# A helical minibinder against D-ribose pyranase

The starting design is an 81-residue minibinder that lays two helices against bacterial D-ribose pyranase. All structures and outcomes here come from a structural model, so they are plausible predictions that no experiment has checked.

Target sequence: MSTNRIINGQLASLLARFRHVNTIAIVDGPFPTYPNVETVDLAVVLGLPSIPDVLSAILPHIEVSSVTMAAEFEAKVDAKVVGEYRKTISHLPLNIIAHEEFKLKVGQTLGIIHTGDNVPYSSVILNCG

Starting binder sequence: SSEDEEELQRAYREFMTRGRRDAAEAEAEIAAVRAASGGSGSSSARRREEAIYERYARRFREYLERFLGVALRLMRRLRSQ

Backbone model:
């Protein structure tokens, strides 16, 4: 494959490779793009899919040991929205880091699932093992 | 396999196509509600607009679940090999 191709639509392969010591990111619509990281683009429009939509569909089928989110999510987003978003991951340990550090870690993931979510700072990194 | 990849790509295209079509329909429906209300932003018009968005969002989640169901089935096959 050429290095200039956008790698889309290989979600099954990405999730199958998500295993011991790997991470994947699920990111909001405006989140930065990473040309060198495999990206599955699910964004359509109108804030959809949301990050909780994707999480609810995939978490029952993969083994996740913890979730990482940006500190700015709780600091800058309405508490009611934060509460709704946290419900899908409430059973998992949560690691909080600054958004600038979060962006660097997304670049080190196995791959990125890009959503249409429009809630700022709502992105997650899923950790295996 | 190339057959699995083709199946996933077809499911992805179907998901994206249906999602985009329904979004365009929802936008047109909302525009019609606004035109009928003269753009006043009445509570009745806002409730109708919200209902349109909620219906679209429910259908969209069904499309997403179907696509992800294909992806998850293929993931399980890859892991069992």
């Amino acid at each position: 494959m050429s290095t200039n191709r956008i790698i889309n639509g290989q979600l099954a392969s990405l999730l199958a490779r998500f295993r011991h010591v790997n991470t994947i990111a699920i990111v909001d619509g405006p989140f930065p793009t990473y040309p060198n990281v495999e990206t599955v683009d699910l964004a359509v429009v109108l804030g959809l899919p949301s990050i909780p939509d994707v999480l609810s569909a995939i978490l029952p089928h993969i083994e996740v040991s913890s979730v990482t989110m940006a500190a700015e999510f709780e600091a800058k987003v309405d508490a009611k929205v934060v509460g709704e978003y946290r419900k899908t991951i409430s059973h998992l340990p949560l690691n909080i880091i600054a958004h600038e550090e979060f962006k660097l870690k997304v670049g080190q993931t196995l791959g990125i699932i890009h959503t249409g979510d429009n809630v700022p700072y709502s992105s997650v990194i899923l950790n295996c093992g | 396999s190339s057959e699995d990849e083709e199946e996933l790509q077809r499911a992805y295209r179907e998901f994206m196509t249906r999602g985009r079509r329904d979004a365009a329909e929802a936008e047109a429906e909302i525009a019609a509600v606004r035109a009928a209300s003269g753009g006043s932003g009445s509570s009745s018009a806002r409730r109708r607009e919200e209902a349109i968005y909620e219906r679209y969002a429910r259908r969209f989640r069904e499309y997403l679940e179907r696509f992800l169901g294909v992806a998850l089935r293929l993931m399980r096959r890859l892991r069992s090999q």

Binder helix 1 reaches target Q10, D41 and L42. Helix 2 runs from the target loop around V44, L48 and P49, past the helical residues D53, A57 and L11, to a patch around L15, A16 and H61. Every mutation below is in the binder, and each variant is compared with the incumbent, the best design so far.

## The binder's contact face

L68K puts lysine in place of a helix 2 leucine that rests on target A57. The variant ranks far lower than the start, and the model cannot place it reliably. Burying a charge at a nonpolar contact is the likely cost.

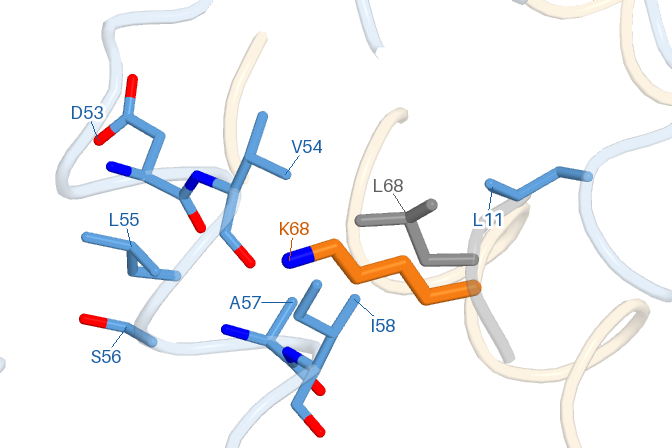
L68K laid onto the earlier pose near target L11, V54, A57 and I58, with the old side chain gray, the new one orange and target residues blue. In every panel, a dashed line is a polar contact in that particular model; the description keeps to bonds found in a majority of the models.

M75L changes a methionine lying against target L15, A16 and H61. It is predicted to destabilize the complex severely, and no dependable binding mode emerges. Both residues are hydrophobic, so leucine's shorter, branched shape is probably responsible.

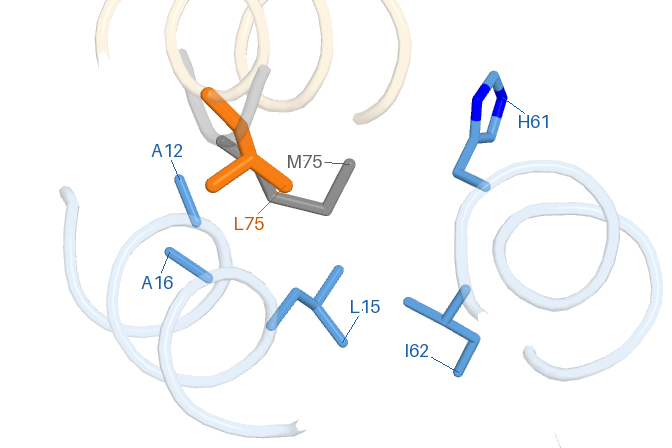
M75L beside target L15, A16, H61 and I62.

On helix 1, F15E swaps the ring covering target L42 for glutamate. This variant ranks much lower, with its position on the target uncertain. A carboxylate presumably pays to shed water while offering the leucine little in return.

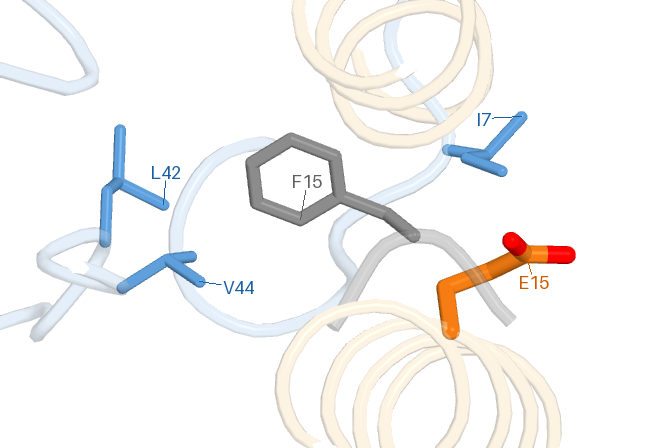
F15E with target I7, L42 and V44.

R76T shortens an arginine that hydrogen-bonds to target H61. The mutation is predicted to destabilize the complex, though less than the preceding ones. The model settles on no clear arrangement, and threonine may simply be too short to reach the histidine.

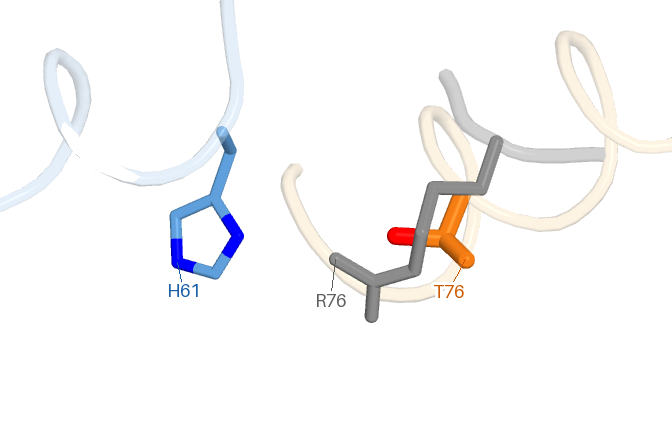
R76T next to target H61.

## The target loop around L48

F60V trims a helix 2 phenylalanine that contacts target V44, L48 and P49. It is predicted to stabilize the complex greatly, and the variant becomes the incumbent. V60 touches only target L48, but contacts shift elsewhere: binder R20 gains a hydrogen bond to the target V44 backbone, binder Y56 meets target V45, and binder Y53 leaves target L46. The bulky ring may have kept the helices from settling against this loop.

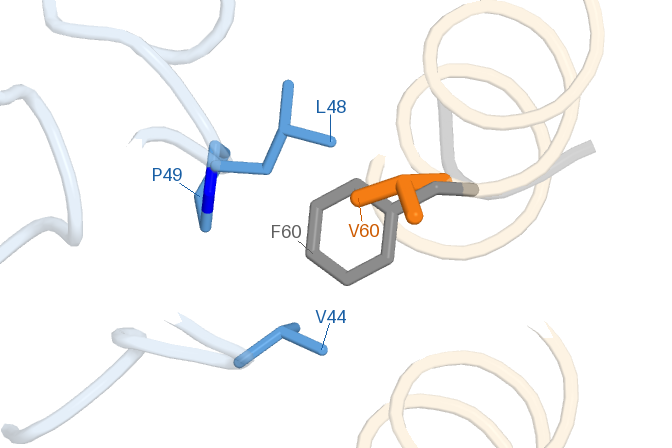
F60V facing target V44, L48 and P49.

## The patch around target A16, and binder helix 1

M75L is now made with V60 present, where the methionine touches target L15, A16 and I62. The variant ranks far lower. Leucine keeps L15 and A16 but misses I62, while binder R79 loses its contact with target A16 and its hydrogen bonds to the backbone of target L15 and F18. Methionine's reach seems to seat this whole end of the helix.

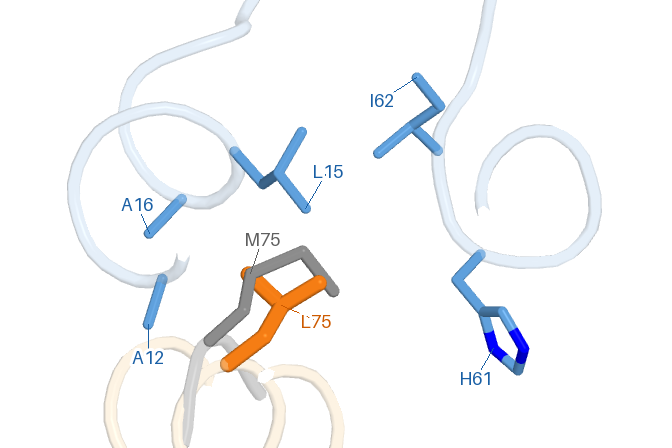
M75L among target A12, L15, A16, H61 and I62.

L8I moves the branch point of a side chain that lies against target N8 in the incumbent. The ranking is essentially unchanged, and the mutation is not kept. Isoleucine touches target Q10 and A12 instead, apparently an even trade.

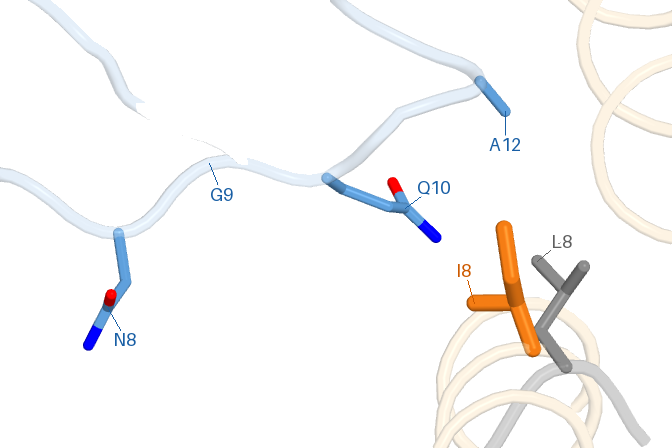
L8I near target N8, G9, Q10 and A12.

E25V removes a charge from helix 1 at a position with no persistent target contact. Predicted stability stays about level, so the incumbent stands. Valine finds no lasting partner either, which probably explains the indifference.

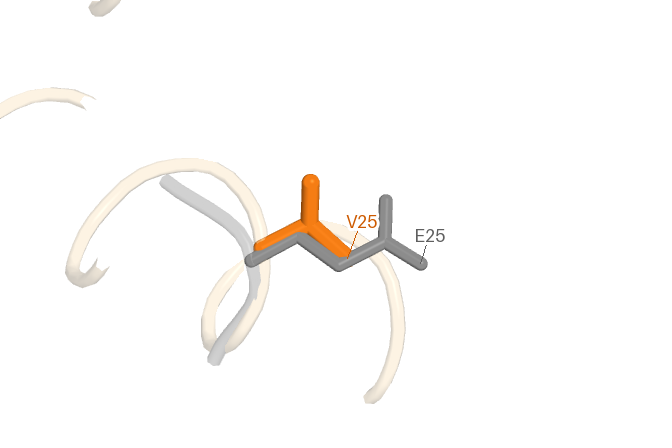
E25V, with no target residue close enough to draw.

## The central loop and neighboring target helices

R20V and R61H together replace two arginines, the first bonded to the target V44 backbone and the second lying against target D53 in a salt bridge. The pair is predicted to destabilize the complex sharply and yields no trustworthy placement. Valine's side chain cannot donate a hydrogen bond, and histidine is shorter than arginine and mostly neutral. Either change could be responsible.

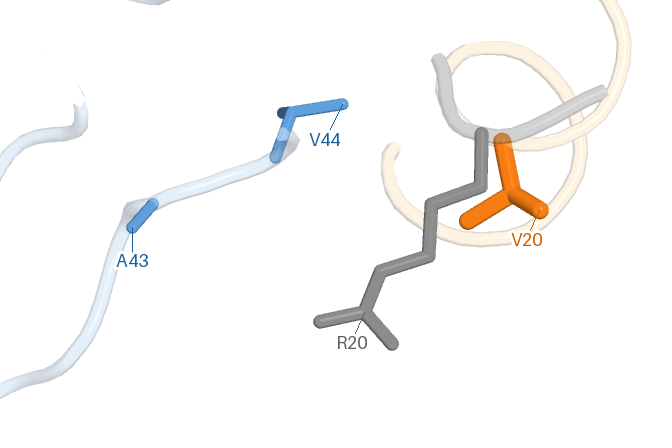
R20V laid onto the earlier pose beside target A43 and V44.

Y53V removes a ring that now leans on target L48. The variant ranks about even with the incumbent and is not carried forward. Valine makes no regular target contact, and binder R61 loses its packing against target D53, though not the salt bridge. The tyrosine's contact appears dispensable.

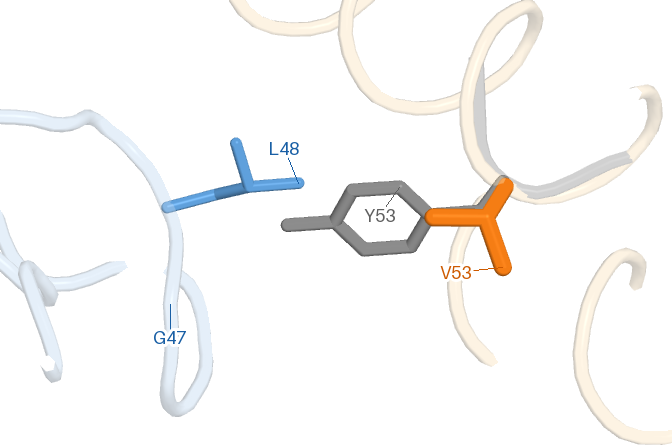
Y53V with target G47 and L48.

Y53T changes that same neighbor of target L48, while F67T replaces a ring spanning target L11 and L42. Together they rank far lower, and the binding mode is unresolved. Since position 53 tolerates valine, suspicion falls on the loss of hydrophobic bulk at 67, although neither threonine is tested alone.

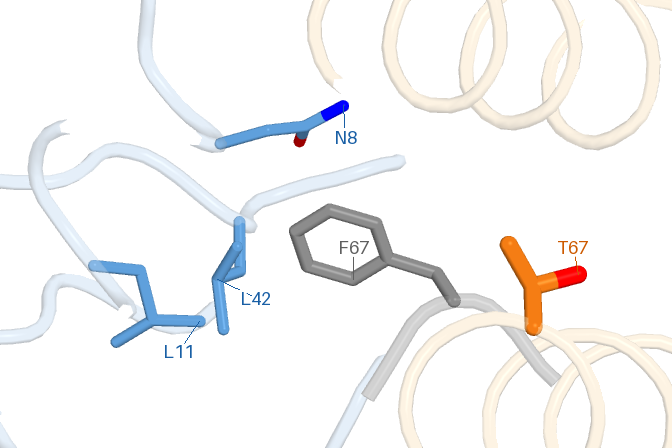
F67T laid onto the earlier pose near target N8, L11 and L42.

## Around target N8 and D41

L8I returns in combination with Y12M. Both original residues touch target N8, and the tyrosine also hydrogen-bonds to the target D41 backbone. A large destabilization is predicted, with no well-defined complex. L8I alone is neutral, which points to Y12M, perhaps because methionine has neither the ring nor the hydroxyl.

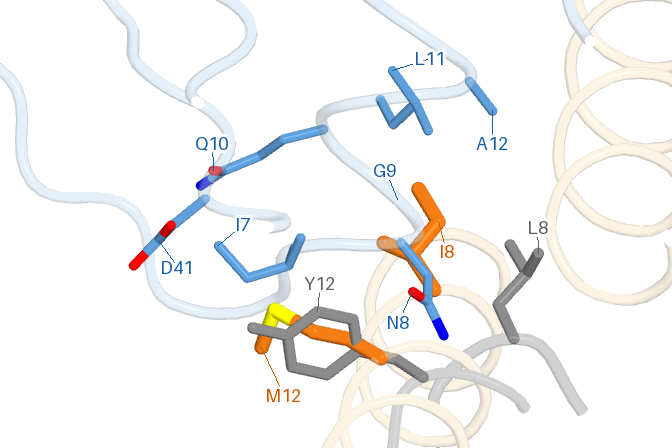
Y12M and L8I laid onto the earlier pose, with target N8, Q10, A12 and D41.

Y12F deletes just the hydroxyl that bonds to target D41, and its partner A71R enlarges an alanine sitting against target L11. The variant ranks much lower and cannot be positioned with confidence. The missing hydrogen bond, a long charged side chain crowding the leucine, or both could account for this.

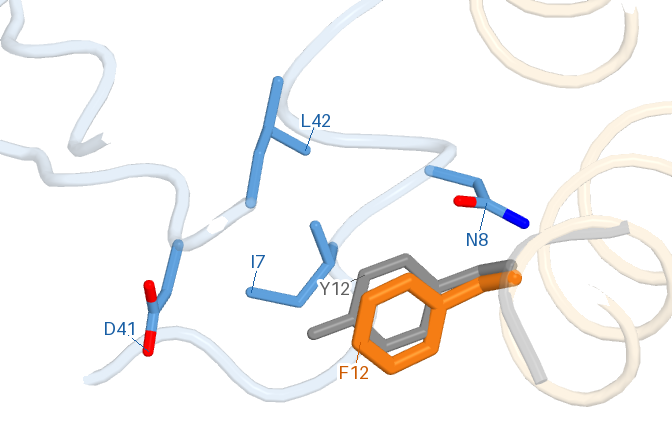
Y12F laid onto the earlier pose near target I7, N8, D41 and L42.

Y12W, made alone, puts a larger aromatic where tyrosine meets target N8 and D41. It is predicted to destabilize the complex heavily, leaving no reliable contacts to inspect. Tryptophan can donate a hydrogen bond, but from a different position, so the site seems to depend on tyrosine's particular geometry.

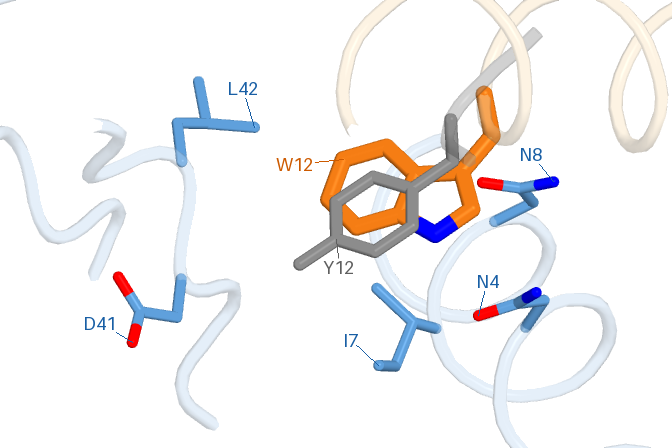
Y12W with target N4, I7, N8, D41 and L42.

## Along binder helix 2 and across to helix 1

F67I replaces the ring on target L11 and L42. With it, R79P removes an arginine that touches target A16 and bonds to the backbone of target L15, A16 and F18, close to the like charge of target R19. This combination ranks far lower, and no convincing pose forms. Proline cannot make those bonds and tends to disrupt helices, while isoleucine may not span both leucines. Their effects cannot be separated.

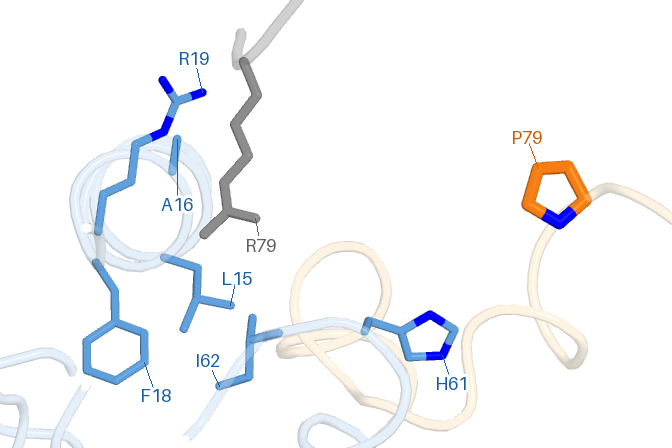
R79P laid onto the earlier pose beside target L15, A16, F18 and R19.

Y56L changes a tyrosine lying on target V45 and L48, and L74I changes a leucine that only grazes target A12. The pair is predicted to stabilize the complex, and both mutations join V60 in the incumbent. L56 keeps target L48, and I74 sits against target A12. Binder V60 now also reaches target V44 and P49, although binder R20 loses its bond to the V44 backbone. Closer nonpolar packing plausibly outweighs that loss, but neither mutation can be credited alone.

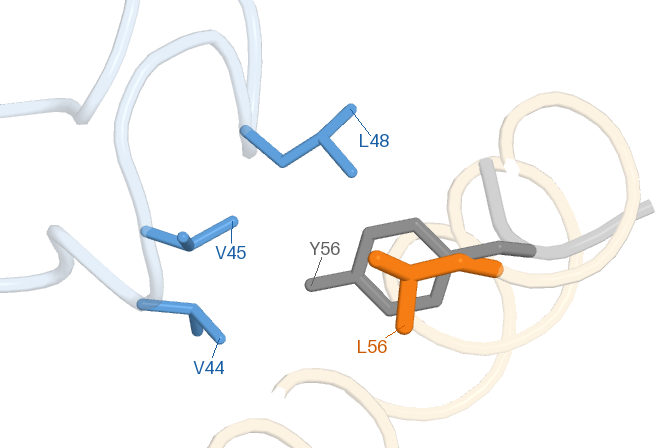
Y56L facing target V44, V45 and L48.

L72Y enlarges a leucine that contacts target H61. The variant ranks about the same, so leucine stays. Tyrosine touches target L15, I58 and H61 and hydrogen-bonds to the backbone of target A57 and I58. Meanwhile binder L64 loses target P49 and binder M75 loses target I62, so the gains may be offset by displaced neighbors.

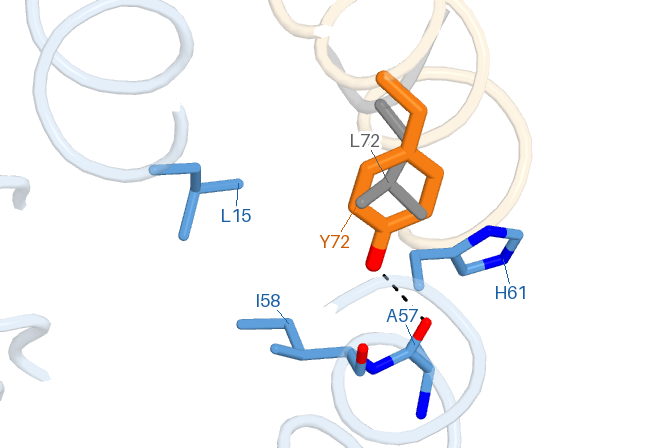
L72Y among target L15, A57, I58 and H61.

F15L shrinks the helix 1 ring on target L42 and V44, while L64H replaces a leucine nestled against target P49, D53 and V54. The result ranks far below the incumbent, without a credible placement. Reduced coverage of the loop and a polar ring in a largely nonpolar site are both reasonable explanations.

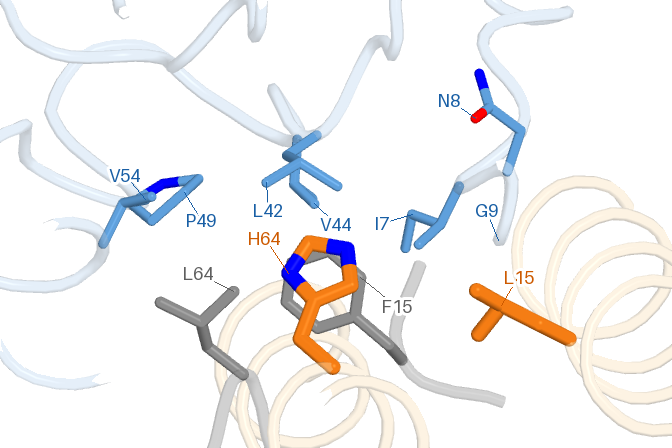
L64H and F15L laid onto the earlier pose, with target L42, V44, P49 and V54.

## The interface as a whole

The best design overall carries Y56L, F60V and L74I. It ranks far higher than the start, and its interface is predicted with confidence.

Final binder sequence: SSEDEEELQRAYREFMTRGRRDAAEAEAEIAAVRAASGGSGSSSARRREEAIYERLARRVREYLERFLGVALRIMRRLRSQ

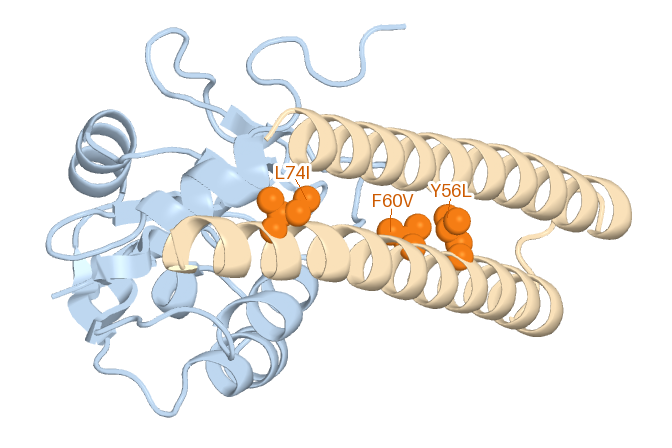
The final complex, with the target pale blue, the binder pale orange and the side chains changed by Y56L, F60V and L74I as orange spheres.

The predictions favor a hydrophobic face whose side chains are sized to each part of the target. Against the target loop around L48, valine is preferred to phenylalanine at binder position 60. Binder L56 on that loop and I74 on target A12 are favored as a pair. Binder F15 and F67 supply aromatic cover around target L42, binder L64 and L68 lie along the target helix bearing V54 and A57, and small binder A71 fits against target L11. Position 75 favors methionine's long, flexible chain over leucine in both backgrounds tested.

Around this core, the favored design keeps binder Y12 bonded to the target D41 backbone, binder R61 paired with target D53, and binder R79 bonded to the backbone near target A16. Support for those two arginines, as for L64, F67 and A71, comes only from contacts and paired mutations. Arginine also outranks threonine at binder position 76 in the starting design. Binder positions 8, 25, 53 and 72 each tolerate a substitution without gain. The predictions argue against putting charge on the hydrophobic face, replacing binder Y12 or M75 with near relatives, and assuming that a larger side chain with more contacts makes a better design.